# Side-chain replacements in a minibinder against ribosomal protein uL29

The target was large ribosomal subunit protein uL29 from unclassified Porticoccaceae.

Target sequence: MRPSELKNKSLDELEKVSLEEQKNHFNLKVRLSTGQLSETHLLKVARRNIARIKTIINSKSGNDNEK

Starting binder sequence: SRRRRILERGRAIVKFLLEVIENGAAELRKYTVKQLVEAVKSSLPPEFREELDRLGEKFVSAVDSGASKSELRRIARDIDSLLKRAIRAA

This is the structural model for those sequences.
């Protein structure tokens, strides 16, 4: 997931993308907990994507606050 | 046993549910509890399955009615208590 793709999205779109990635992250946690996850690096990828999305959301909100 | 391990891992999933209660949107909270129920239900003795369904439905209803985080945490802890009882019965 590229930051440039995220920056072009509206706040509403970013919230939906964030929600879907958070669902993905939770599904990975459940699969890990039940011994059903073989690609454990996907947990780190999901966490990084969520953090990136939240940072961009905050950046757009902060820009609105400047004026 | 495999059943016991699944139920004990279910208790770890309750910890994730508690995190989602603190930081997650309503849609994520409901999604999370439904996934928890599906992950553990088949490993429960039959007498516990109905109670788990009831607690899961109670959680979803509470989220939909705008219940406090304290109320949601209480339901999540009731699910954990059910899992503890099921493990001892196994």
């Amino acid at each position: 997931m590229r930051p440039s793709e995220l920056k072009n999205k509206s706040l509403d779109e970013l919230e939906k993308v964030s929600l879907e990635e958070q669902k993905n992250h939770f599904n990975l946690k459940v699969r890990l907990s039940t011994g059903q996850l073989s690609e454990t690096h996907l947990l780190k990828v999901a966490r990084r994507n969520i953090a990136r999305i939240k940072t961009i959301i905050n950046s757009k909100s902060g820009n609105d606050n400047e004026k | 046993s495999r059943r016991r391990r699944i139920l004990e891992r279910g208790r770890a999933i309750v910890k994730f549910l508690l995190e989602v209660i603190e930081n997650g949107a309503a849609e994520l909270r409901k999604y999370t509890v439904k996934q928890l129920v599906e992950a553990v239900k088949s490993s429960l003795p039959p007498e516990f399955r109905e109670e788990l369904d009831r607690l899961g439905e109670k959680f979803v209803s509470a989220v939909d009615s705008g219940a406090s985080k304290s109320e949601l945490r209480r339901i999540a802890r009731d699910i954990d208590s059910l899992l503890k009882r099921a493990i001892r019965a196994a």

All structures, and all judgements of whether binding rose, fell or held steady, were computed rather than measured.

## Binder helices 1 and 2 around target F26

In the model, the binder replacement T32->W appeared to weaken binding. The threonine, on helix 2, had rested against target F26, whereas the mutant could not be placed reliably on the target. The bulky indole probably lacked room beside that ring.

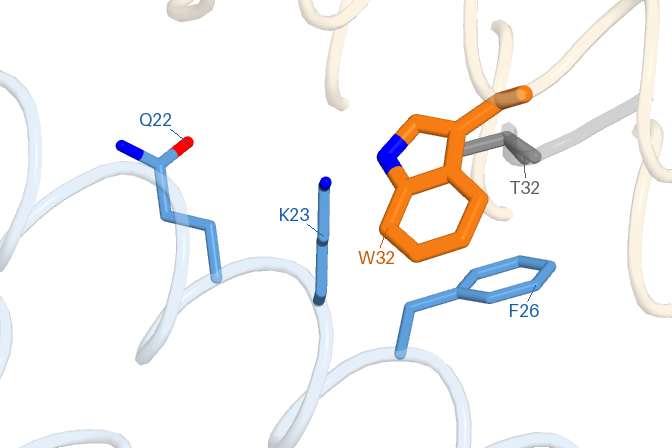
T32->W beside target Q22, K23 and F26, with the old side chain gray, the new one orange and target residues blue. Each close-up shows one of several predicted models, with close polar atoms joined by dashes; some don't hold up in repeat predictions, and the text doesn't count them.

When R9->Y, L28->E and Y31->S were introduced, the prediction was looser binding. Binder R9 had hydrogen-bonded to the backbone of target S33, L28 had lain against target L19, Q22 and K23, and Y31 had hydrogen-bonded to target N27. No dependable complex emerged, and any of these replacements could have been responsible.

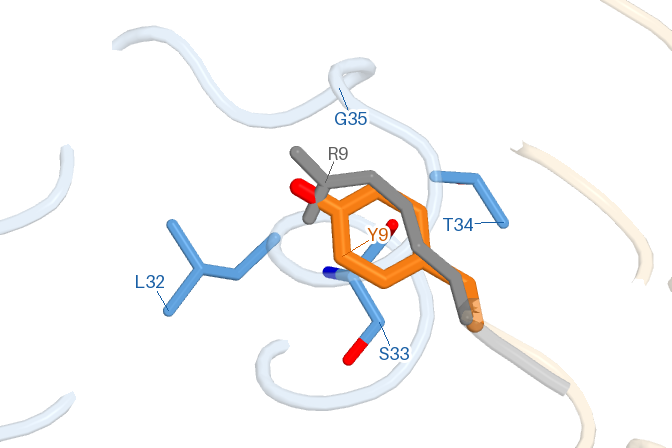
R9->Y, laid onto the earlier design's pose, near target L32, S33, T34 and G35.

With F16->I and E27->W, recognition of the target was expected to continue about unaltered. The isoleucine kept the contacts with target F26 and K29 and added V30. The tryptophan reached beyond target L19 to Q22 and K23, but binder L28 lost those two partners, so gains and losses may have cancelled. The starting design was retained.

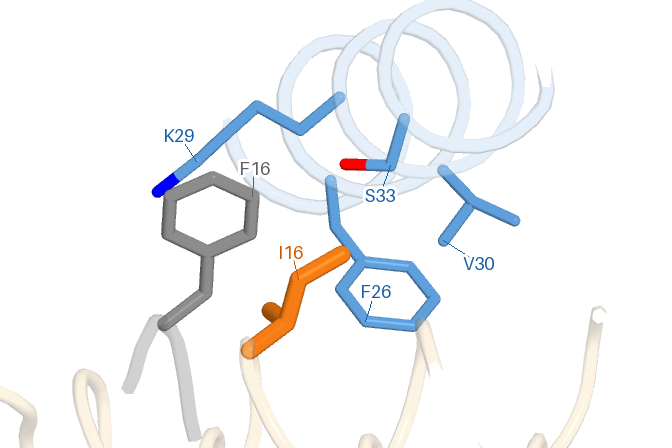
F16->I with target F26, K29, V30 and S33.

For R9->W, F16->Y and E27->K, the computed verdict was impaired binding. The original residues had met target S33 and T34, F26 and K29, and L19, respectively. A lysine at binder position 27 might have repelled target K23, but the mutant's placement was too uncertain to show this.

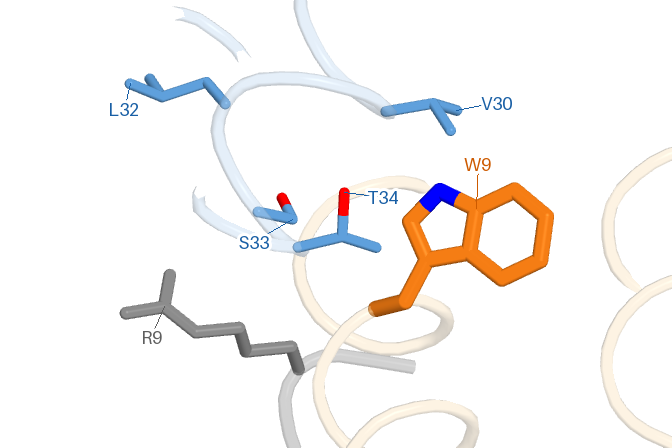
R9->W with target V30, L32, S33 and T34.

The mutant carrying I13->L, T32->A and A89->R looked like a better binder in the model and became the best design so far. On helix 1, L13 kept target V30 and exchanged F26 for K29 and S33. The smaller A32 still touched target F26, which gained binder V20 as a partner and lost Y31, while binder E27 gained packing against target K23. R89, on helix 4, made no lasting target contact. Alanine may have let the target ring settle between the helices, although no replacement was tested alone.

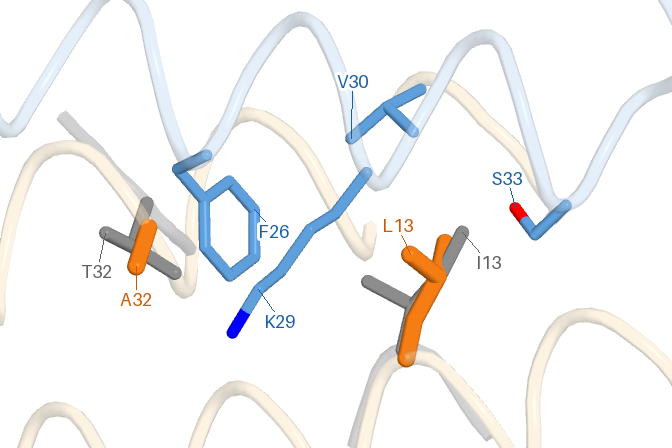
I13->L and T32->A with target F26, K29, V30 and S33.

## The face spanning target L19 to T34

After L28->N, Y31->W and A32->Y, the predicted interaction suffered severely. In the best design so far, L28 had contacted target Q22 and K23, Y31 had hydrogen-bonded to target N27, and A32 had adjoined target F26. The mutant had no reliable bound arrangement. Crowding at position 32 was a plausible contributor, given the earlier tryptophan there.

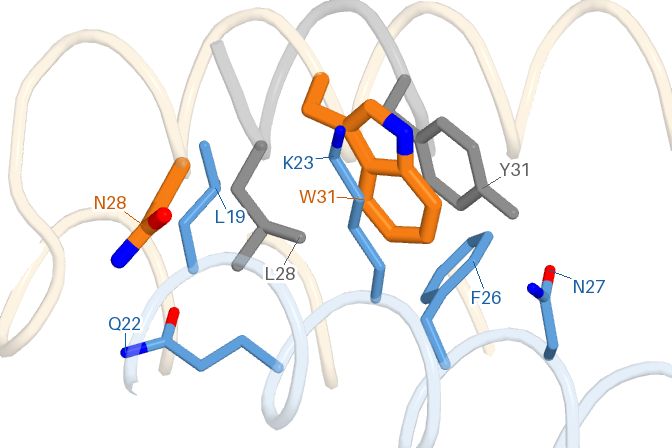
L28->N and Y31->W with target L19, Q22, K23, F26 and N27.

In the model, L17->E and E27->L appeared to leave the binder far worse at binding. L17 had only grazed target F26, while E27 had formed a salt bridge with target K23. The replacements removed that charge pairing and put a carboxylate near an aromatic surface. Either could have been costly, and no trustworthy complex was available to distinguish them.

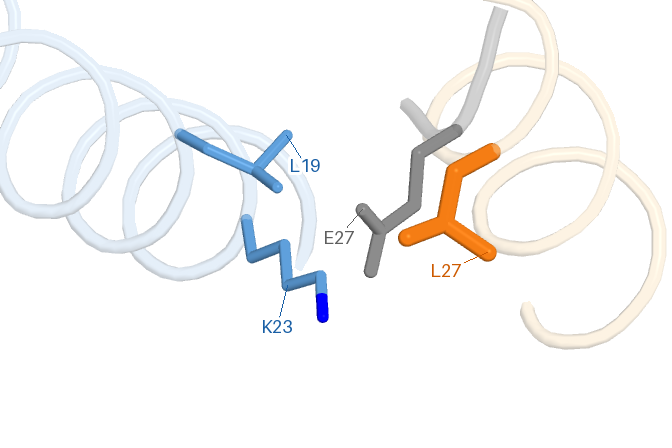
E27->L with target L19 and K23.

Introducing A39->G gave looser predicted binding. The alanine had only brushed target V30, and the glycine lay just as lightly against target V30 and T34, so contacts did not explain the loss. Glycine's flexibility may have destabilized helix 2.

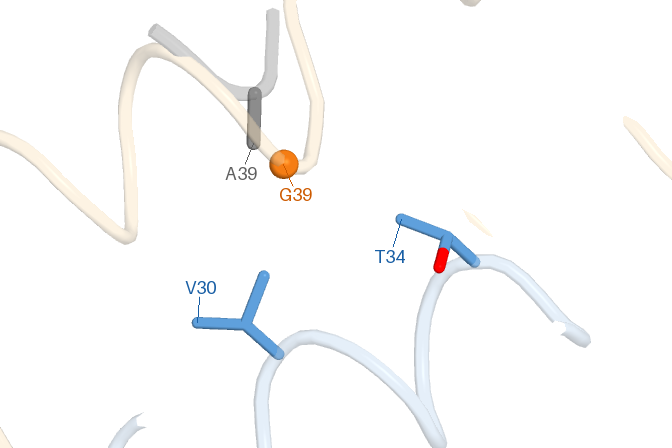
A39->G with target V30 and T34.

Once R29->I, A32->T and K41->P were made, recognition was expected to deteriorate. Binder positions 29 and 41 had no persistent target contact before or after. The restored threonine touched target F26, but binder V20 no longer did, consistent with a need for space at position 32. Proline could also have distorted helix 2.

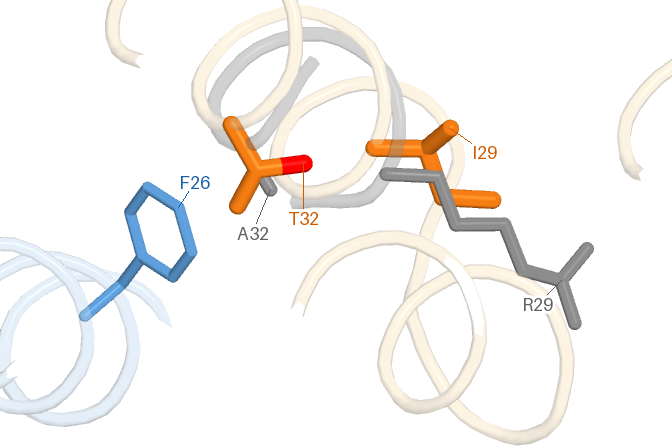
A32->T and R29->I with target F26.

## Helix 1 opposite target K29, and its helix 2 neighbours

The modelled verdict on L13->G with L28->M was impairment. Glycine gave up the leucine's contacts with target K29, V30 and S33. Methionine kept target Q22 and K23 and added L19 and F26, while binder E27 lost its packing against target K23. The wider reach on helix 2 apparently did not compensate for these losses.

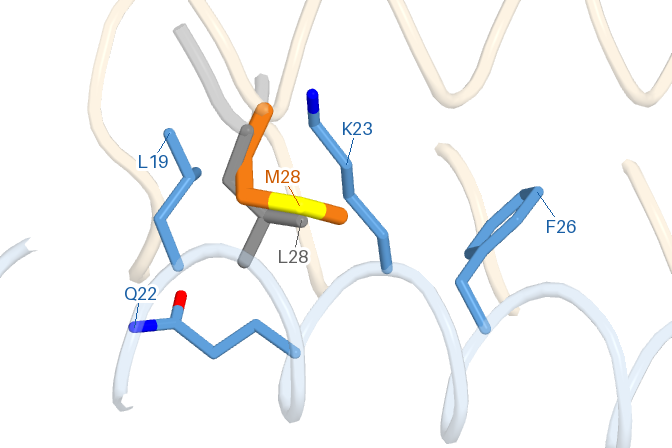
L28->M with target L19, Q22, K23 and F26.

The mutant combining L13->D, F16->D and E27->I looked, by prediction, like a worse binder than the best design so far. D13 kept target V30 and hydrogen-bonded to target S33 but no longer lay against K29. D16 gained a salt bridge with target K29, whereas I27 lost the one with target K23 and touched only L19. The separate effects could not be resolved from this mutant.

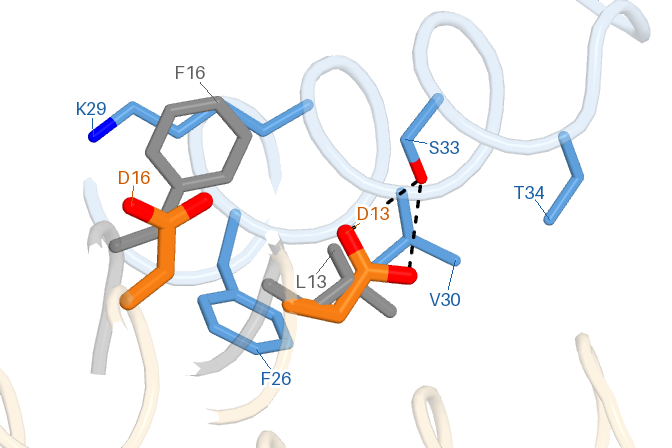
L13->D and F16->D with target F26, K29, V30, S33 and T34.

With L13->V and A32->L, the computed interaction suffered greatly. Binder L13 had spanned target K29, V30 and S33, and A32 had sat against target F26, but the mutant's position on the target was left uncertain. Valine may have been too short at the first site, or leucine too large at the second.

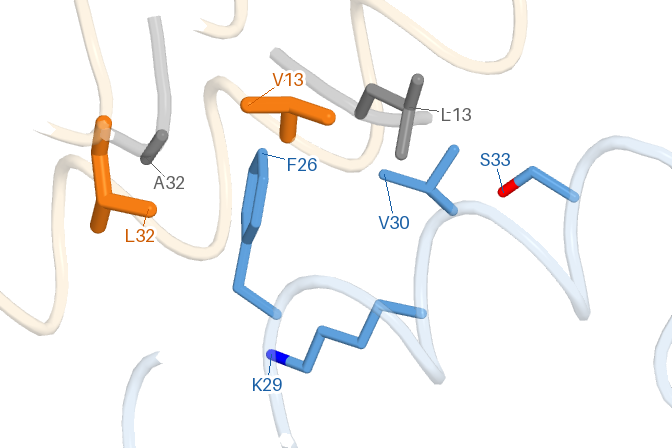
L13->V and A32->L with target F26, K29, V30 and S33.

In the model, F16->D alone appeared to strengthen binding, and this mutant became the best design so far. Aspartate preserved the phenylalanine's contacts with target F26 and K29 and added a salt bridge to that lysine. This apparently outweighed the loss of the hydrogen bond from binder R9 to the backbone of target S33. The decline of the earlier mutant containing D16 therefore probably arose from L13->D, E27->I or their interplay with it.

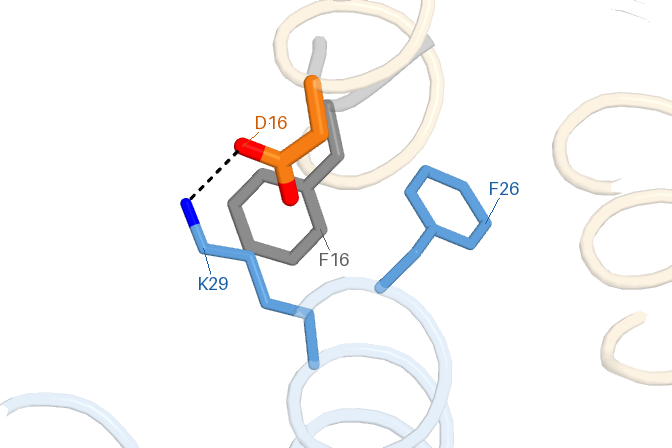
F16->D with target F26 and K29.

## The rim around target F26 and V30

Introducing Y31->N and Q35->F gave much looser predicted binding. Binder position 31 still met target K23 and position 35 still met target F26, so the contact partners did not explain the drop. The smaller asparagine may have covered less of the lysine, or the rigid phenylalanine may have fitted poorly against the target ring.

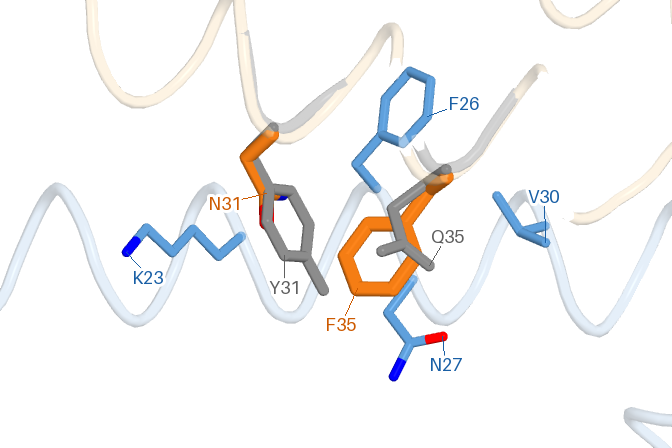
Q35->F and Y31->N with target K23, F26, N27 and V30.

When V20->I and V40->L were made, recognition was expected to improve, and both were carried into the best design so far. I20, on helix 1, kept the contact with target F26, and binder L13 now reached that ring too. Position 40, on helix 2, had no lasting target contact with either side chain. The larger isoleucine may have enclosed the ring more snugly, although L40 could have contributed by adjusting the binder's own packing.

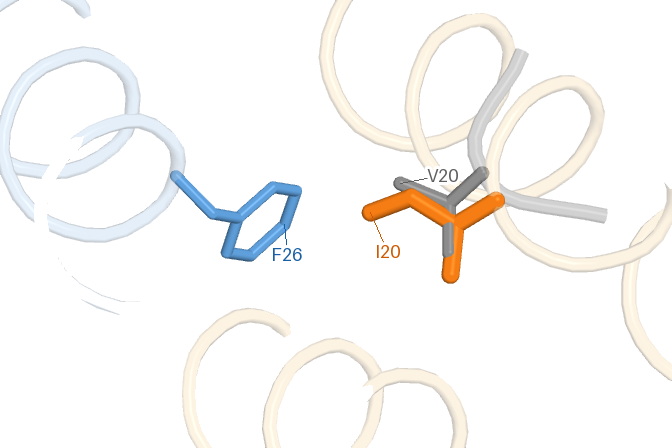
V20->I with target F26.

For R2->L, A32->F and A39->H, the computed verdict was severe impairment. Binder position 2 stayed out of steady contact, F32 touched target F26, and H39 pressed against target V30 and T34, which alanine had only skimmed. Binder L28 gained target L19, but L13 lost target S33, and both D16 and I20 lost target F26. The added bulk on helix 2 probably pushed the target away from helix 1.

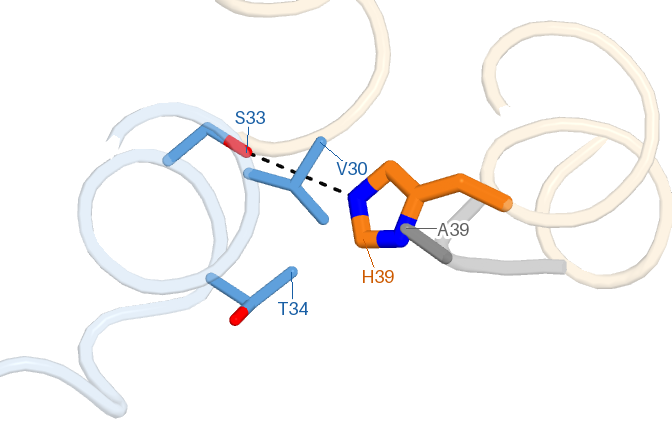
A39->H with target V30, S33 and T34.

The mutant with A26->P and Q35->K looked neither better nor worse in the model than the best design so far, which was retained. Binder position 26 made no persistent target contact as alanine or proline. K35 lay against target F26 as the glutamine had, presumably because both offered a flexible stretch of methylene groups.

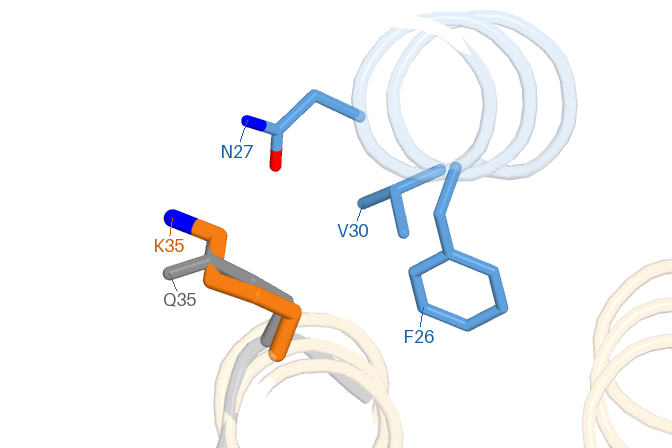
Q35->K with target F26, N27 and V30.

## The interface as a whole

The best design overall carried I13->L, F16->D, V20->I, T32->A, V40->L and A89->R. It was predicted to bind far better than the starting design, and its interface was modelled with confidence.

Final binder sequence: SRRRRILERGRALVKDLLEIIENGAAELRKYAVKQLVEALKSSLPPEFREELDRLGEKFVSAVDSGASKSELRRIARDIDSLLKRAIRRA

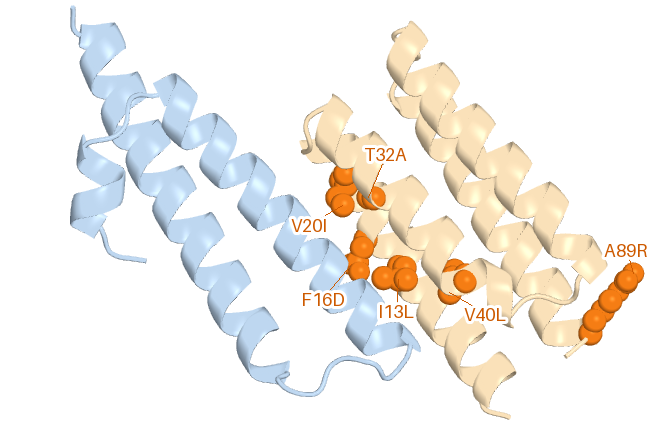
The final complex, with the target pale blue, the binder pale orange and the side chains that differ from the start as orange spheres.

The predictions favored a binder that surrounded target F26 with L13, D16 and I20 from helix 1 and A32 and Q35 from helix 2. The preferred combination had medium-sized aliphatic side chains at binder positions 13 and 20, a small one at 32 and a flexible one, glutamine or lysine, at 35. Acidic residues faced the flanking target lysines, D16 pairing with K29 and E27 with K23, although only the aspartate's benefit was isolated. Binder L28 and Y31 also lay against target K23, while binder I6 and R9 met target T34 and S33 at the other end.

The predictions most consistently disfavored bulk at binder position 32, where every enlargement accompanied weaker computed binding. They also disfavored glycine at 39. On the less direct evidence of combined replacements, they argued against shortening binder L13 or Y31, making L28 polar, and trading the salt bridge of E27 for an aliphatic side chain.